# Mutating a minibinder against an ArsR-type protein

The target is a bacterial HTH arsR-type domain-containing protein.

Target sequence: MFLSFSFLKNKTAVIFKAFCDENRIRIIKLLRSGEKCACKLLEEINVTQPTLSHHMKILCDAEIVVGRKEGKWTHYSISEKGVEQAKECLQLLTARDDECENKSCCE

Starting minibinder sequence: EEEEIIFDIEEFKEAIKELVALAEEEGEDIEDLVYYFYWYLEQNGLDDIELTEEQAKELIEAAKEDEEALEEKIQKILLN

Predicted structure:
Amino acid sequence: MFLSFSFLKNKTAVIFKAFCDENRIRIIKLLRSGEKCACKLLEEINVTQPTLSHHMKILCDAEIVVGRKEGKWTHYSISEKGVEQAKECLQLLTARDDECENKSCCE
Amino acid sequence: EEEEIIFDIEEFKEAIKELVALAEEEGEDIEDLVYYFYWYLEQNGLDDIELTEEQAKELIEAAKEDEEALEEKIQKILLN
């Protein structure tokens, strides 16, 4: 981890930031058919290379997407592990207060 | 039939300006920007350009000032 800035950010916020952009959603949809390189993503999405690079970094920091460098090019794919973590994160975030181990305790 | 990535100062300048604008929109600080800039270089096959962290910060700060400052810094750092 360069610069250590990822250590200091809230994991939940990083994950939701990843989904909070129309282009990042489109990128995820494109990756449903399999691994793709950045050049292929540029053909499908009307954004510049700097903007695409920024989106991919956000998706990778959230662990929704993983990059695999092969030669000069990075190939991206959806991370099944990262998606499961995001699902769990959302569930924990929205779970009822269960200090009483069930919902009837608060009613 | 190797694709040659031709370095274009104007394109490089516009890329830095765009990354700065994106960082402002997303509330990212200068250390985030340095990291995004390195990521941009690597993802576009420009990692032969070896910038120190200090040089990257100088380019980012120049991009916030004006295009003349940015272009001068680019030429100084990259063209020696």

Every structure and every change in binding described here comes from computation, not measurement.

## 1. Tyr40Trp

Tyr40 sits in the binder's second helix. The starting design, our first reference, cannot be placed reliably on the target, so this tyrosine has no known partners. Predicted binding verdict for Tyr40Trp: improved.

Trp40 donates a hydrogen bond to target Gln49 and packs against target Pro50. The indole probably suits this spot because it combines an NH donor with a broad face for the proline ring. This design becomes the reference.

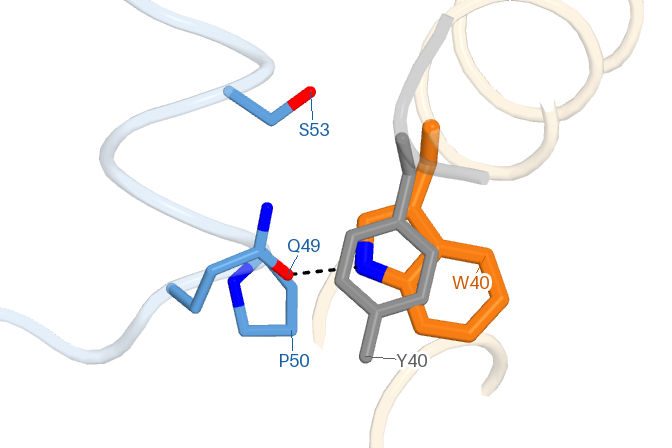
Tyr40Trp beside target Gln49, Pro50 and Ser53, with the old side chain gray, the new one orange and target residues blue. These views use one predicted model apiece and draw its polar contacts as dashes; a bond that most other predictions lack is treated as absent in the text.

## 2. Leu22Ala and Tyr35Glu

Binder Leu22, in the first helix, rests on target Thr51 and His54. Binder Tyr35, in the second, lies against target Lys57 and hydrogen-bonds to it and to Asp61. What this variant does to predicted binding, relative to the reference, is reduce it sharply.

The binder no longer has a dependable position. Glu35 would put negative charge near target Asp61 in place of an aromatic ring, which may hurt, but the two mutations cannot be separated here.

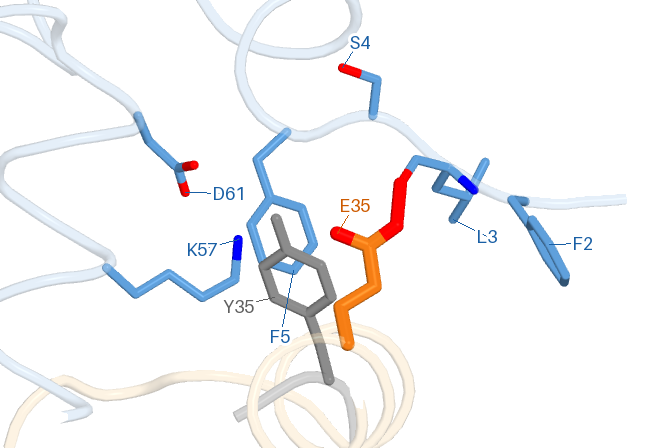
Tyr35Glu with target Phe5, Lys57 and Asp61 among the residues drawn.

## 3. Glu18Asn

Glu18, in the binder's first helix, hydrogen-bonds to target Thr48 and Thr51. So, Glu18Asn versus the reference: the variant is predicted to bind far more weakly.

No trustworthy complex emerges. Asparagine can still form hydrogen bonds, but it is neutral, and the threonine hydroxyls may favor a charged acceptor.

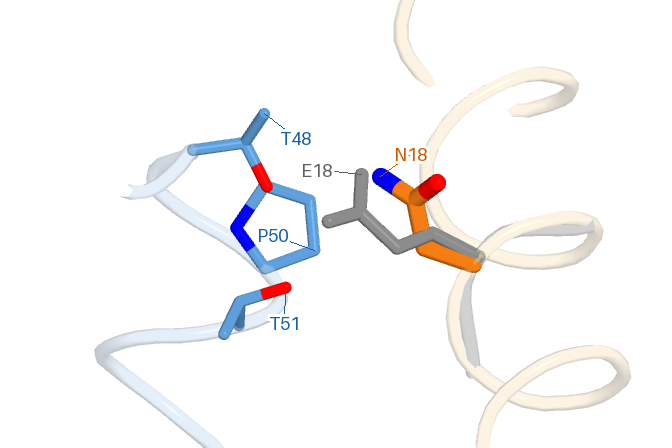
Glu18Asn overlaid on the reference pose, with target Thr48, Pro50 and Thr51.

## 4. Leu22Met

Binder Leu22, which packs against target Thr51 and His54, now changes to another hydrophobic residue. Computed binding verdict for Leu22Met: much worse.

The binder's placement becomes uncertain, leaving no contacts to inspect. Methionine is longer and more flexible than leucine, and the extra reach may fit poorly here.

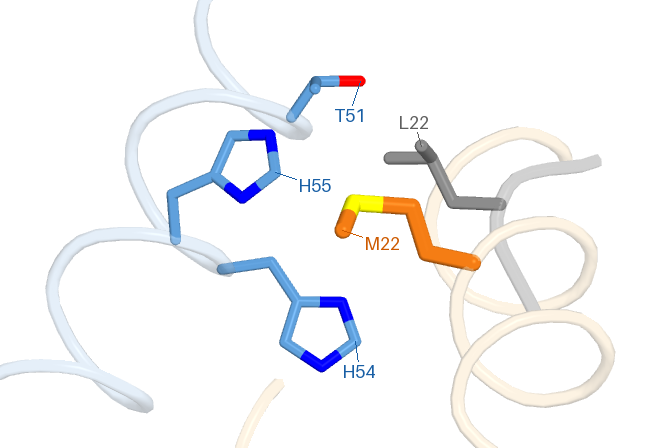
Leu22Met near target Thr51, His54 and His55.

## 5. Glu18Phe

An aromatic ring replaces binder Glu18, the hydrogen-bond partner of target Thr48 and Thr51. Relative to the reference, what Glu18Phe does to predicted binding is cut it severely.

Again the complex is poorly defined. Phenylalanine adds bulk and cannot replace those hydrogen bonds. Like asparagine, it lacks a carboxylate, which suggests that this group matters.

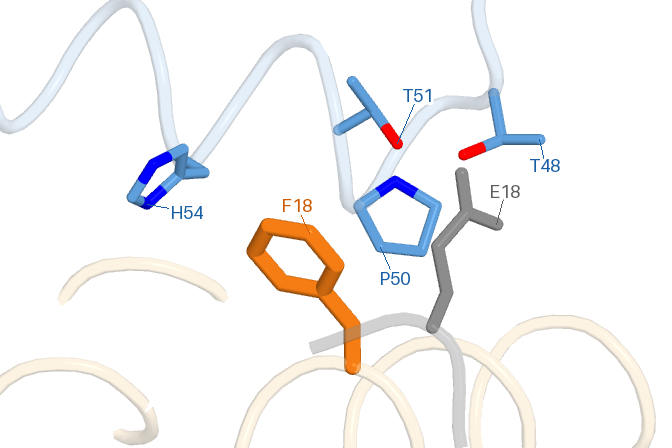
Glu18Phe among target Thr48, Pro50, Thr51 and His54.

## 6. Leu22Ala and Glu26Asp

Both mutations shorten side chains in the binder's first helix. Leu22 contacts target Thr51 and His54. Glu26 forms a salt bridge with target Arg24 and leans on His54, while lying close to the similarly charged Asp21. So, this pair versus the reference: the variant is expected to bind much more weakly.

The binder finds no clear seat on the target. Aspartate keeps the charge but holds it closer to the backbone, possibly a poorer geometry. Either mutation, or both, could be responsible.

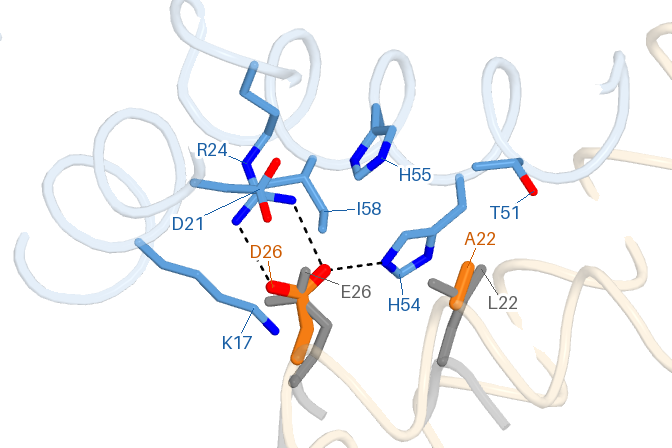
Leu22Ala and Glu26Asp with target residues including Asp21, Arg24, Thr51 and His54.

## 7. Glu26Asp and Tyr35Glu

This design alters binder Glu26, which pairs with target Arg24, and binder Tyr35, which hydrogen-bonds to target Lys57 and Asp61. Predicted binding verdict for the pair: far worse.

The binding arrangement is unresolved. Disturbing contacts on both helices may be too much, but neither mutation has appeared alone, so the blame cannot be divided.

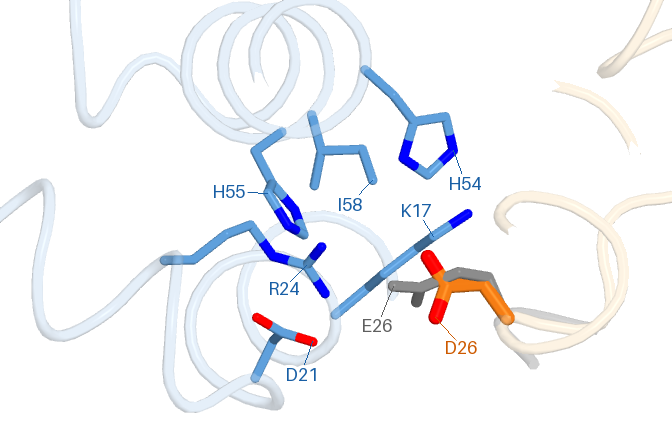
Glu26Asp overlaid on the reference pose, with target residues including Lys17, Asp21, Arg24 and His54.

## 8. Glu26Ile

Binder Glu26, next to target Asp21, Arg24 and His54, becomes a branched hydrophobic residue. What Glu26Ile does to modelled binding, compared with the reference, is lower it greatly.

No credible pose remains. Isoleucine removes any repulsion from target Asp21 but also the salt bridge to Arg24, and the salt bridge appears to count for more.

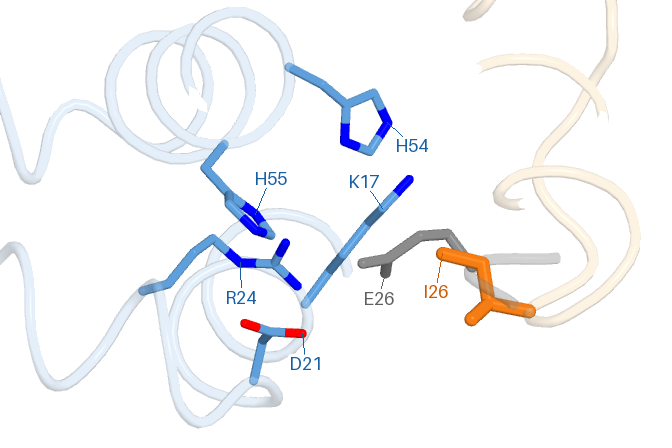
Glu26Ile overlaid on the reference pose, with target Lys17, Asp21, Arg24, His54 and His55.

## 9. Glu26Gln

Glutamine keeps nearly the shape of binder Glu26 while removing the charge that faces target Arg24 and Asp21. So, Glu26Gln versus the reference: predicted binding is far weaker.

The binder again cannot be positioned with any certainty. Because length and polarity are largely preserved, this is cleaner evidence than isoleucine gives that the negative charge is needed.

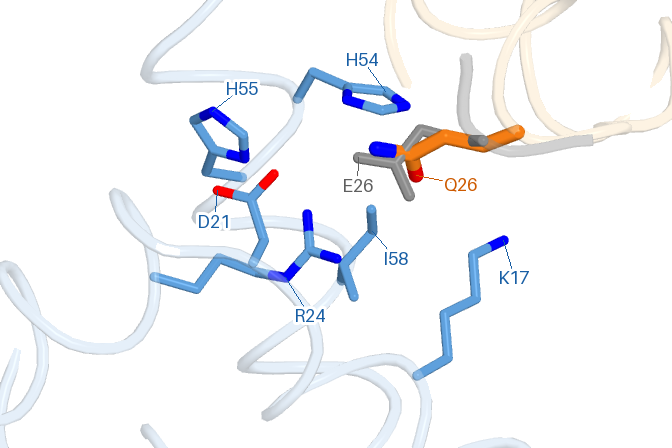
Glu26Gln with target residues including Lys17, Asp21, Arg24 and His54.

## 10. Glu28Leu

Glu28 lies in the loop after the binder's first helix. It forms a salt bridge with target Lys17, and both packs against and hydrogen-bonds to target His54. Computed binding verdict for Glu28Leu: much worse.

The complex loses its defined arrangement. Leucine could supply packing but neither polar interaction, so those interactions are probably what makes glutamate useful here.

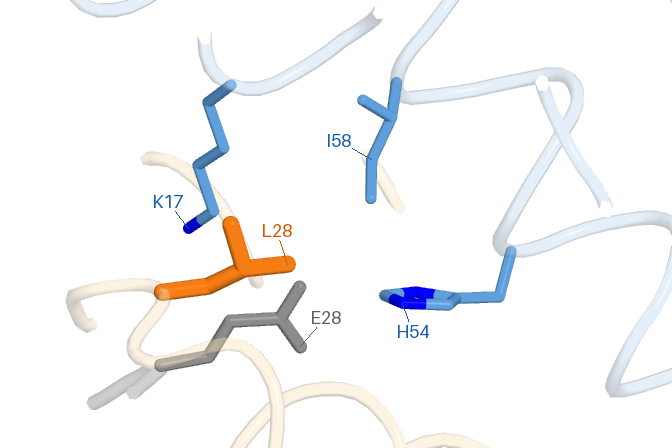
Glu28Leu beside target Lys17, His54 and Ile58.

## 11. Ala23Gly and Glu50Gly

Ala23 is in the binder's first helix and Glu50 is in one of its loops. Neither touches the target consistently. What this pair does to predicted binding, relative to the reference, is improve it.

The glycines make no steady contact either, though binder Glu26 now packs against target Lys17. Glycine allows more backbone freedom, which might let the binder settle differently, but the contacts do not really explain the gain or show which mutation supplies it. Both carry forward into the new reference.

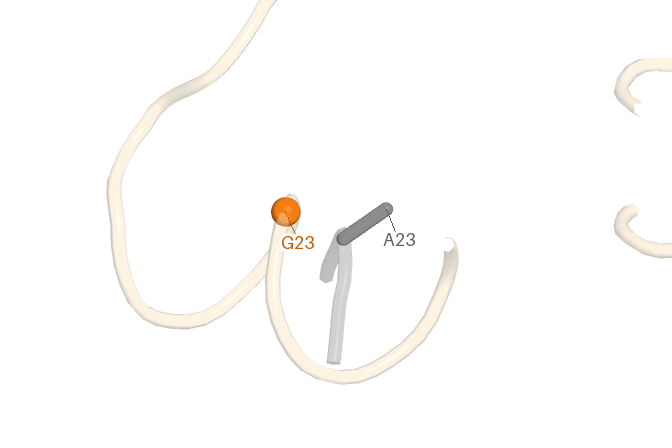
Ala23Gly, with no target residue near enough to be drawn.

## 12. Tyr36Arg

Tyr36, in the binder's second helix, packs against target His54, Lys57 and Ile58. So, Tyr36Arg versus the reference: the variant is predicted to bind far less tightly.

Arg36 hydrogen-bonds to His54 and still touches Lys57, but it gives up the packing on His54 and Ile58 and brings its positive charge close to the lysine's. The binder shifts: its Leu19 moves from target His54 to Pro50, its Ala15 leaves Pro50, and its Glu26 trades packing on Lys17 for a salt bridge. Repulsion and lost aromatic packing probably outweigh the new polar contacts.

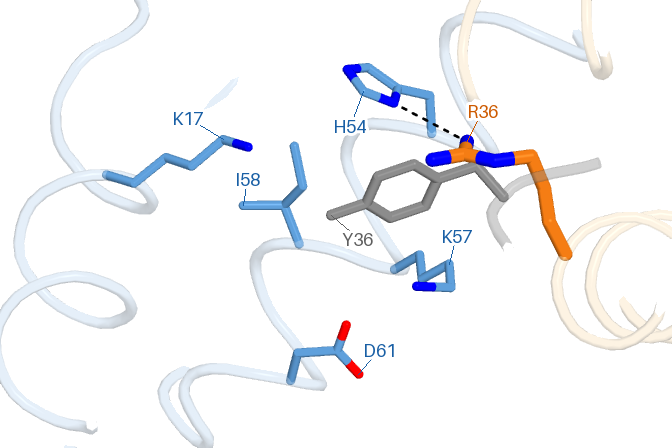
Tyr36Arg with target residues including His54, Lys57 and Ile58.

## 13. Tyr38Lys and Glu42Ser

Both positions lie in the binder's second helix. Tyr38 has no lasting target contact, and Glu42 only grazes target Lys69. Predicted binding verdict for the pair: worse.

Lys38 stays clear of the target and Ser42 still just brushes Lys69, so the contacts leave the loss unexplained. A less stable helix or a less negative binder surface could contribute, and neither mutation can be singled out.

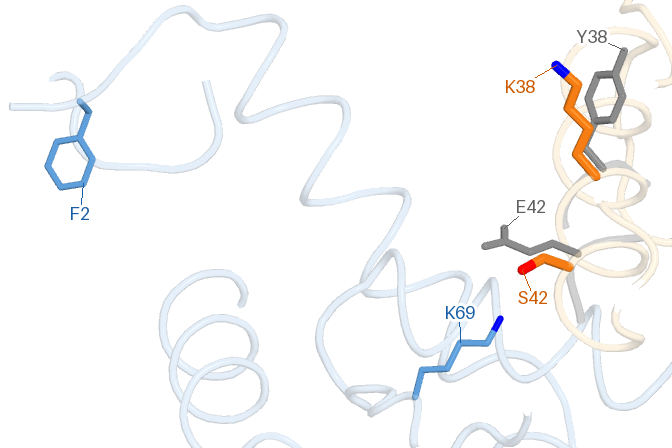
Tyr38Lys and Glu42Ser with target Phe2 and Lys69.

## 14. Glu28Ser

A small polar residue replaces binder Glu28, the loop residue linking target Lys17 and His54. What Glu28Ser does to expected binding, relative to the reference, is reduce it.

Ser28 makes no steady contact. Binder Glu26 also loses its packing on target Lys17, and binder Leu19 moves from target His54 to Pro50. Together with the leucine result, this suggests that the position needs a charged group with enough reach.

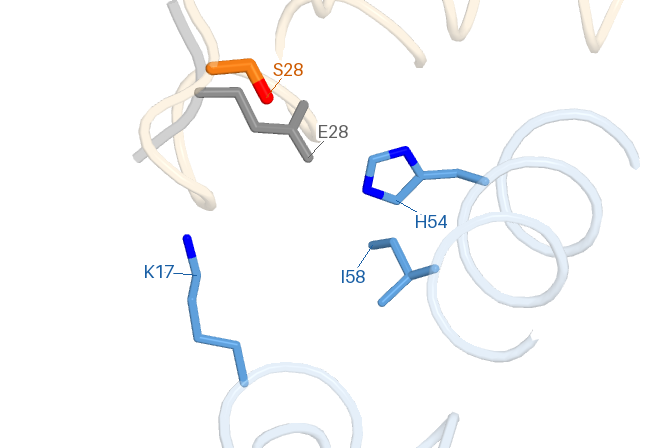
Glu28Ser beside target Lys17, His54 and Ile58.

## 15. Glu31Asp and Tyr38Phe

In the binder's second helix, Glu31 rests against target Phe5, while Tyr38 has no regular partner on the target. So, this pair versus the reference: the two are predicted to bind about equally well.

Asp31 loses touch with Phe5, binder Tyr35 packs against it instead, and Phe38 stays out of the interface. The original contact may be minor, or the new one may compensate. Neither mutation is kept.

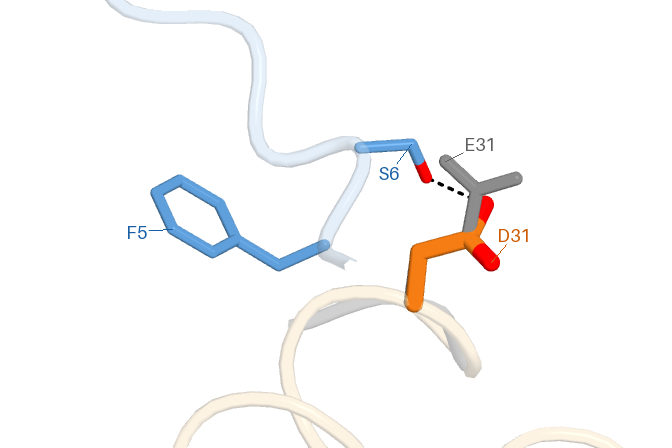
Glu31Asp near target Phe5 and Ser6.

## 16. Asp32Glu and Tyr36Phe

Binder Asp32, in the second helix, forms a salt bridge with target Lys9. One turn along, binder Tyr36 lies against target His54, Lys57 and Ile58. Modelled binding verdict for these two mutations: far worse.

Although both changes look conservative, the binder has no convincing placement. The longer acid might disturb the pairing with Lys9, or the tyrosine hydroxyl might matter in a way its packing does not reveal. This design cannot tell us which.

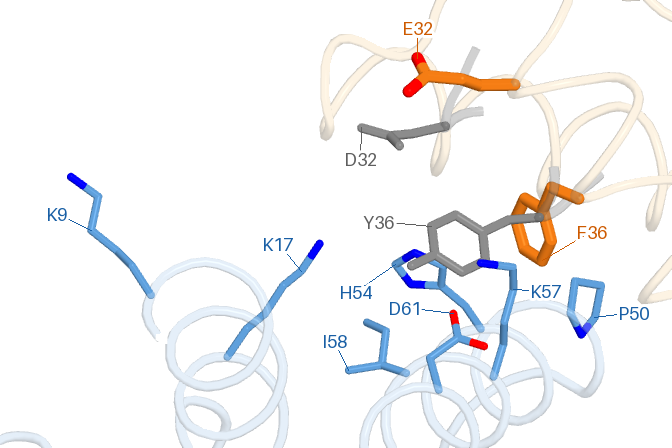
Asp32Glu and Tyr36Phe with target residues including Lys9, His54, Lys57 and Ile58.

## 17. Glu18Asp

In the current reference, binder Glu18 hydrogen-bonds to target Thr48 and Thr51 and packs against Thr48 and Pro50. What Glu18Asp does to predicted binding, relative to that reference, is improve it.

Asp18 keeps only the hydrogen bond and packing with Thr48. Binder Leu22 moves from target Thr51 to His55, binder Leu19 and Glu26 come off target His54, and binder Glu25 approaches the like charge of target Asp21. These changes do not obviously add up to a gain, though the shorter acid may let the helix sit better. Since the similarly sized asparagine fares badly in design 3, the charge looks important. Asp18 joins the reference.

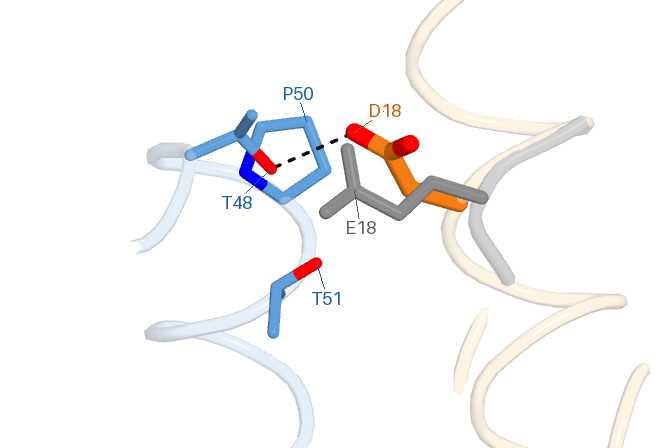
Glu18Asp beside target Thr48, Pro50 and Thr51.

## 18. Glu26Asp

Binder Glu26 now packs against target Lys17 and pairs with Arg24, still close to Asp21. So, Glu26Asp on its own versus the reference: the variant is predicted to bind far more weakly.

Asp26 retains all these interactions, and binder Leu19 and Tyr35 even gain contacts with target His54 and Lys57, respectively. The contacts therefore do not account for the loss. Perhaps the shorter side chain reaches Arg24 only with strain. With the glutamine and isoleucine results, this suggests that both length and charge matter.

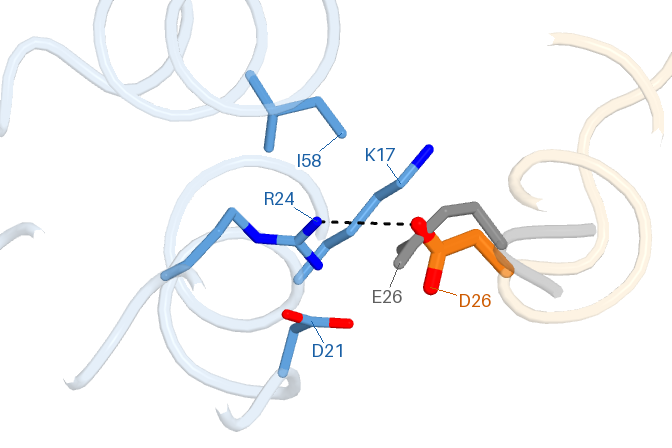
Glu26Asp with target Lys17, Asp21, Arg24 and Ile58.

## 19. Leu22Ala

Binder Leu22 packs against target His54 and His55 in the current reference. Predicted binding verdict for Leu22Ala alone: essentially steady.

Ala22 keeps His54 and loses His55. Binder Asp18 and Leu19 gain packing on target Pro50, and binder Glu26 on target Ile58, which may compensate. This hints that the partner mutations cause the losses in designs 2 and 6, although those designs have a different background. The reference keeps Leu22.

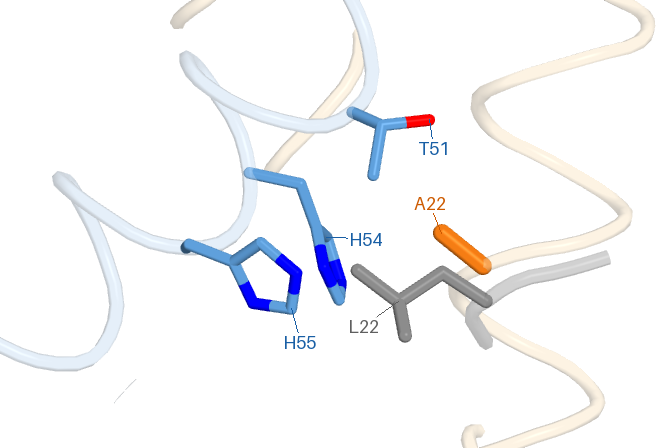
Leu22Ala near target Thr51, His54 and His55.

## The best design

Design 17 is the best overall, carrying Glu18Asp, Ala23Gly, Tyr40Trp and Glu50Gly. It is predicted to bind far better than the starting design, with a confidently modelled interface.

Final sequence: EEEEIIFDIEEFKEAIKDLVALGEEEGEDIEDLVYYFYWWLEQNGLDDIGLTEEQAKELIEAAKEDEEALEEKIQKILLN

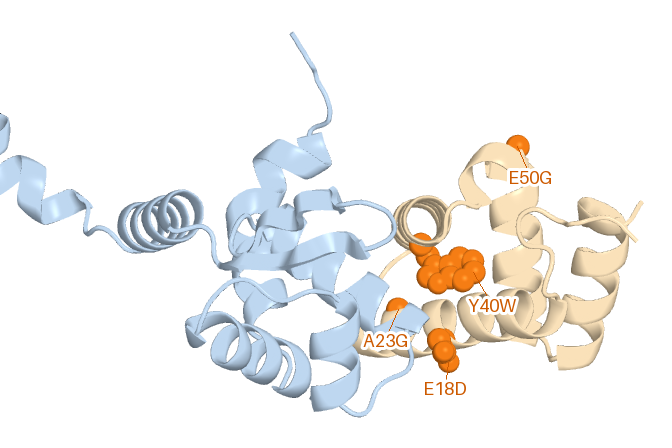
The whole final complex, with the target pale blue, the binder pale orange and the side chains that differ from the start as orange spheres.

## What this target wants from a binder

The predictions favor a binder that lays two helices against the target's helical stretch from Gln49 to Asp61, with acids on the first helix and the following loop, and aromatic residues on the second.

The acids need particular lengths. Aspartate is favored at binder position 18, hydrogen-bonding to target Thr48. Glutamate is favored at 26, pairing with target Arg24, and at 28, linking target Lys17 and His54. Binder position 22, against target His54, accepts leucine or, in the final background, alanine.

On the second helix, the predictions favor Trp40 against target Gln49 and Pro50, and Tyr36 across target His54, Lys57 and Ile58. Binder Tyr35 contacts target Lys57 and Asp61, but is never mutated alone. Binder Ala15 on target Pro50, Trp39 on Ser53 and Lys57, and Gln43 on Thr74 also form part of the modelled interface, though their importance is untested. The glycines at binder positions 23 and 50 are favored as a pair, for unclear reasons.

The predictions argue against removing the charge at binder positions 18, 26 or 28, shortening Glu26, putting methionine at 22, or placing arginine at 36 beside target Lys57. They also caution against assuming that a conservative mutation is harmless: the same change from glutamate to aspartate helps predicted binding at position 18 and greatly weakens it at 26.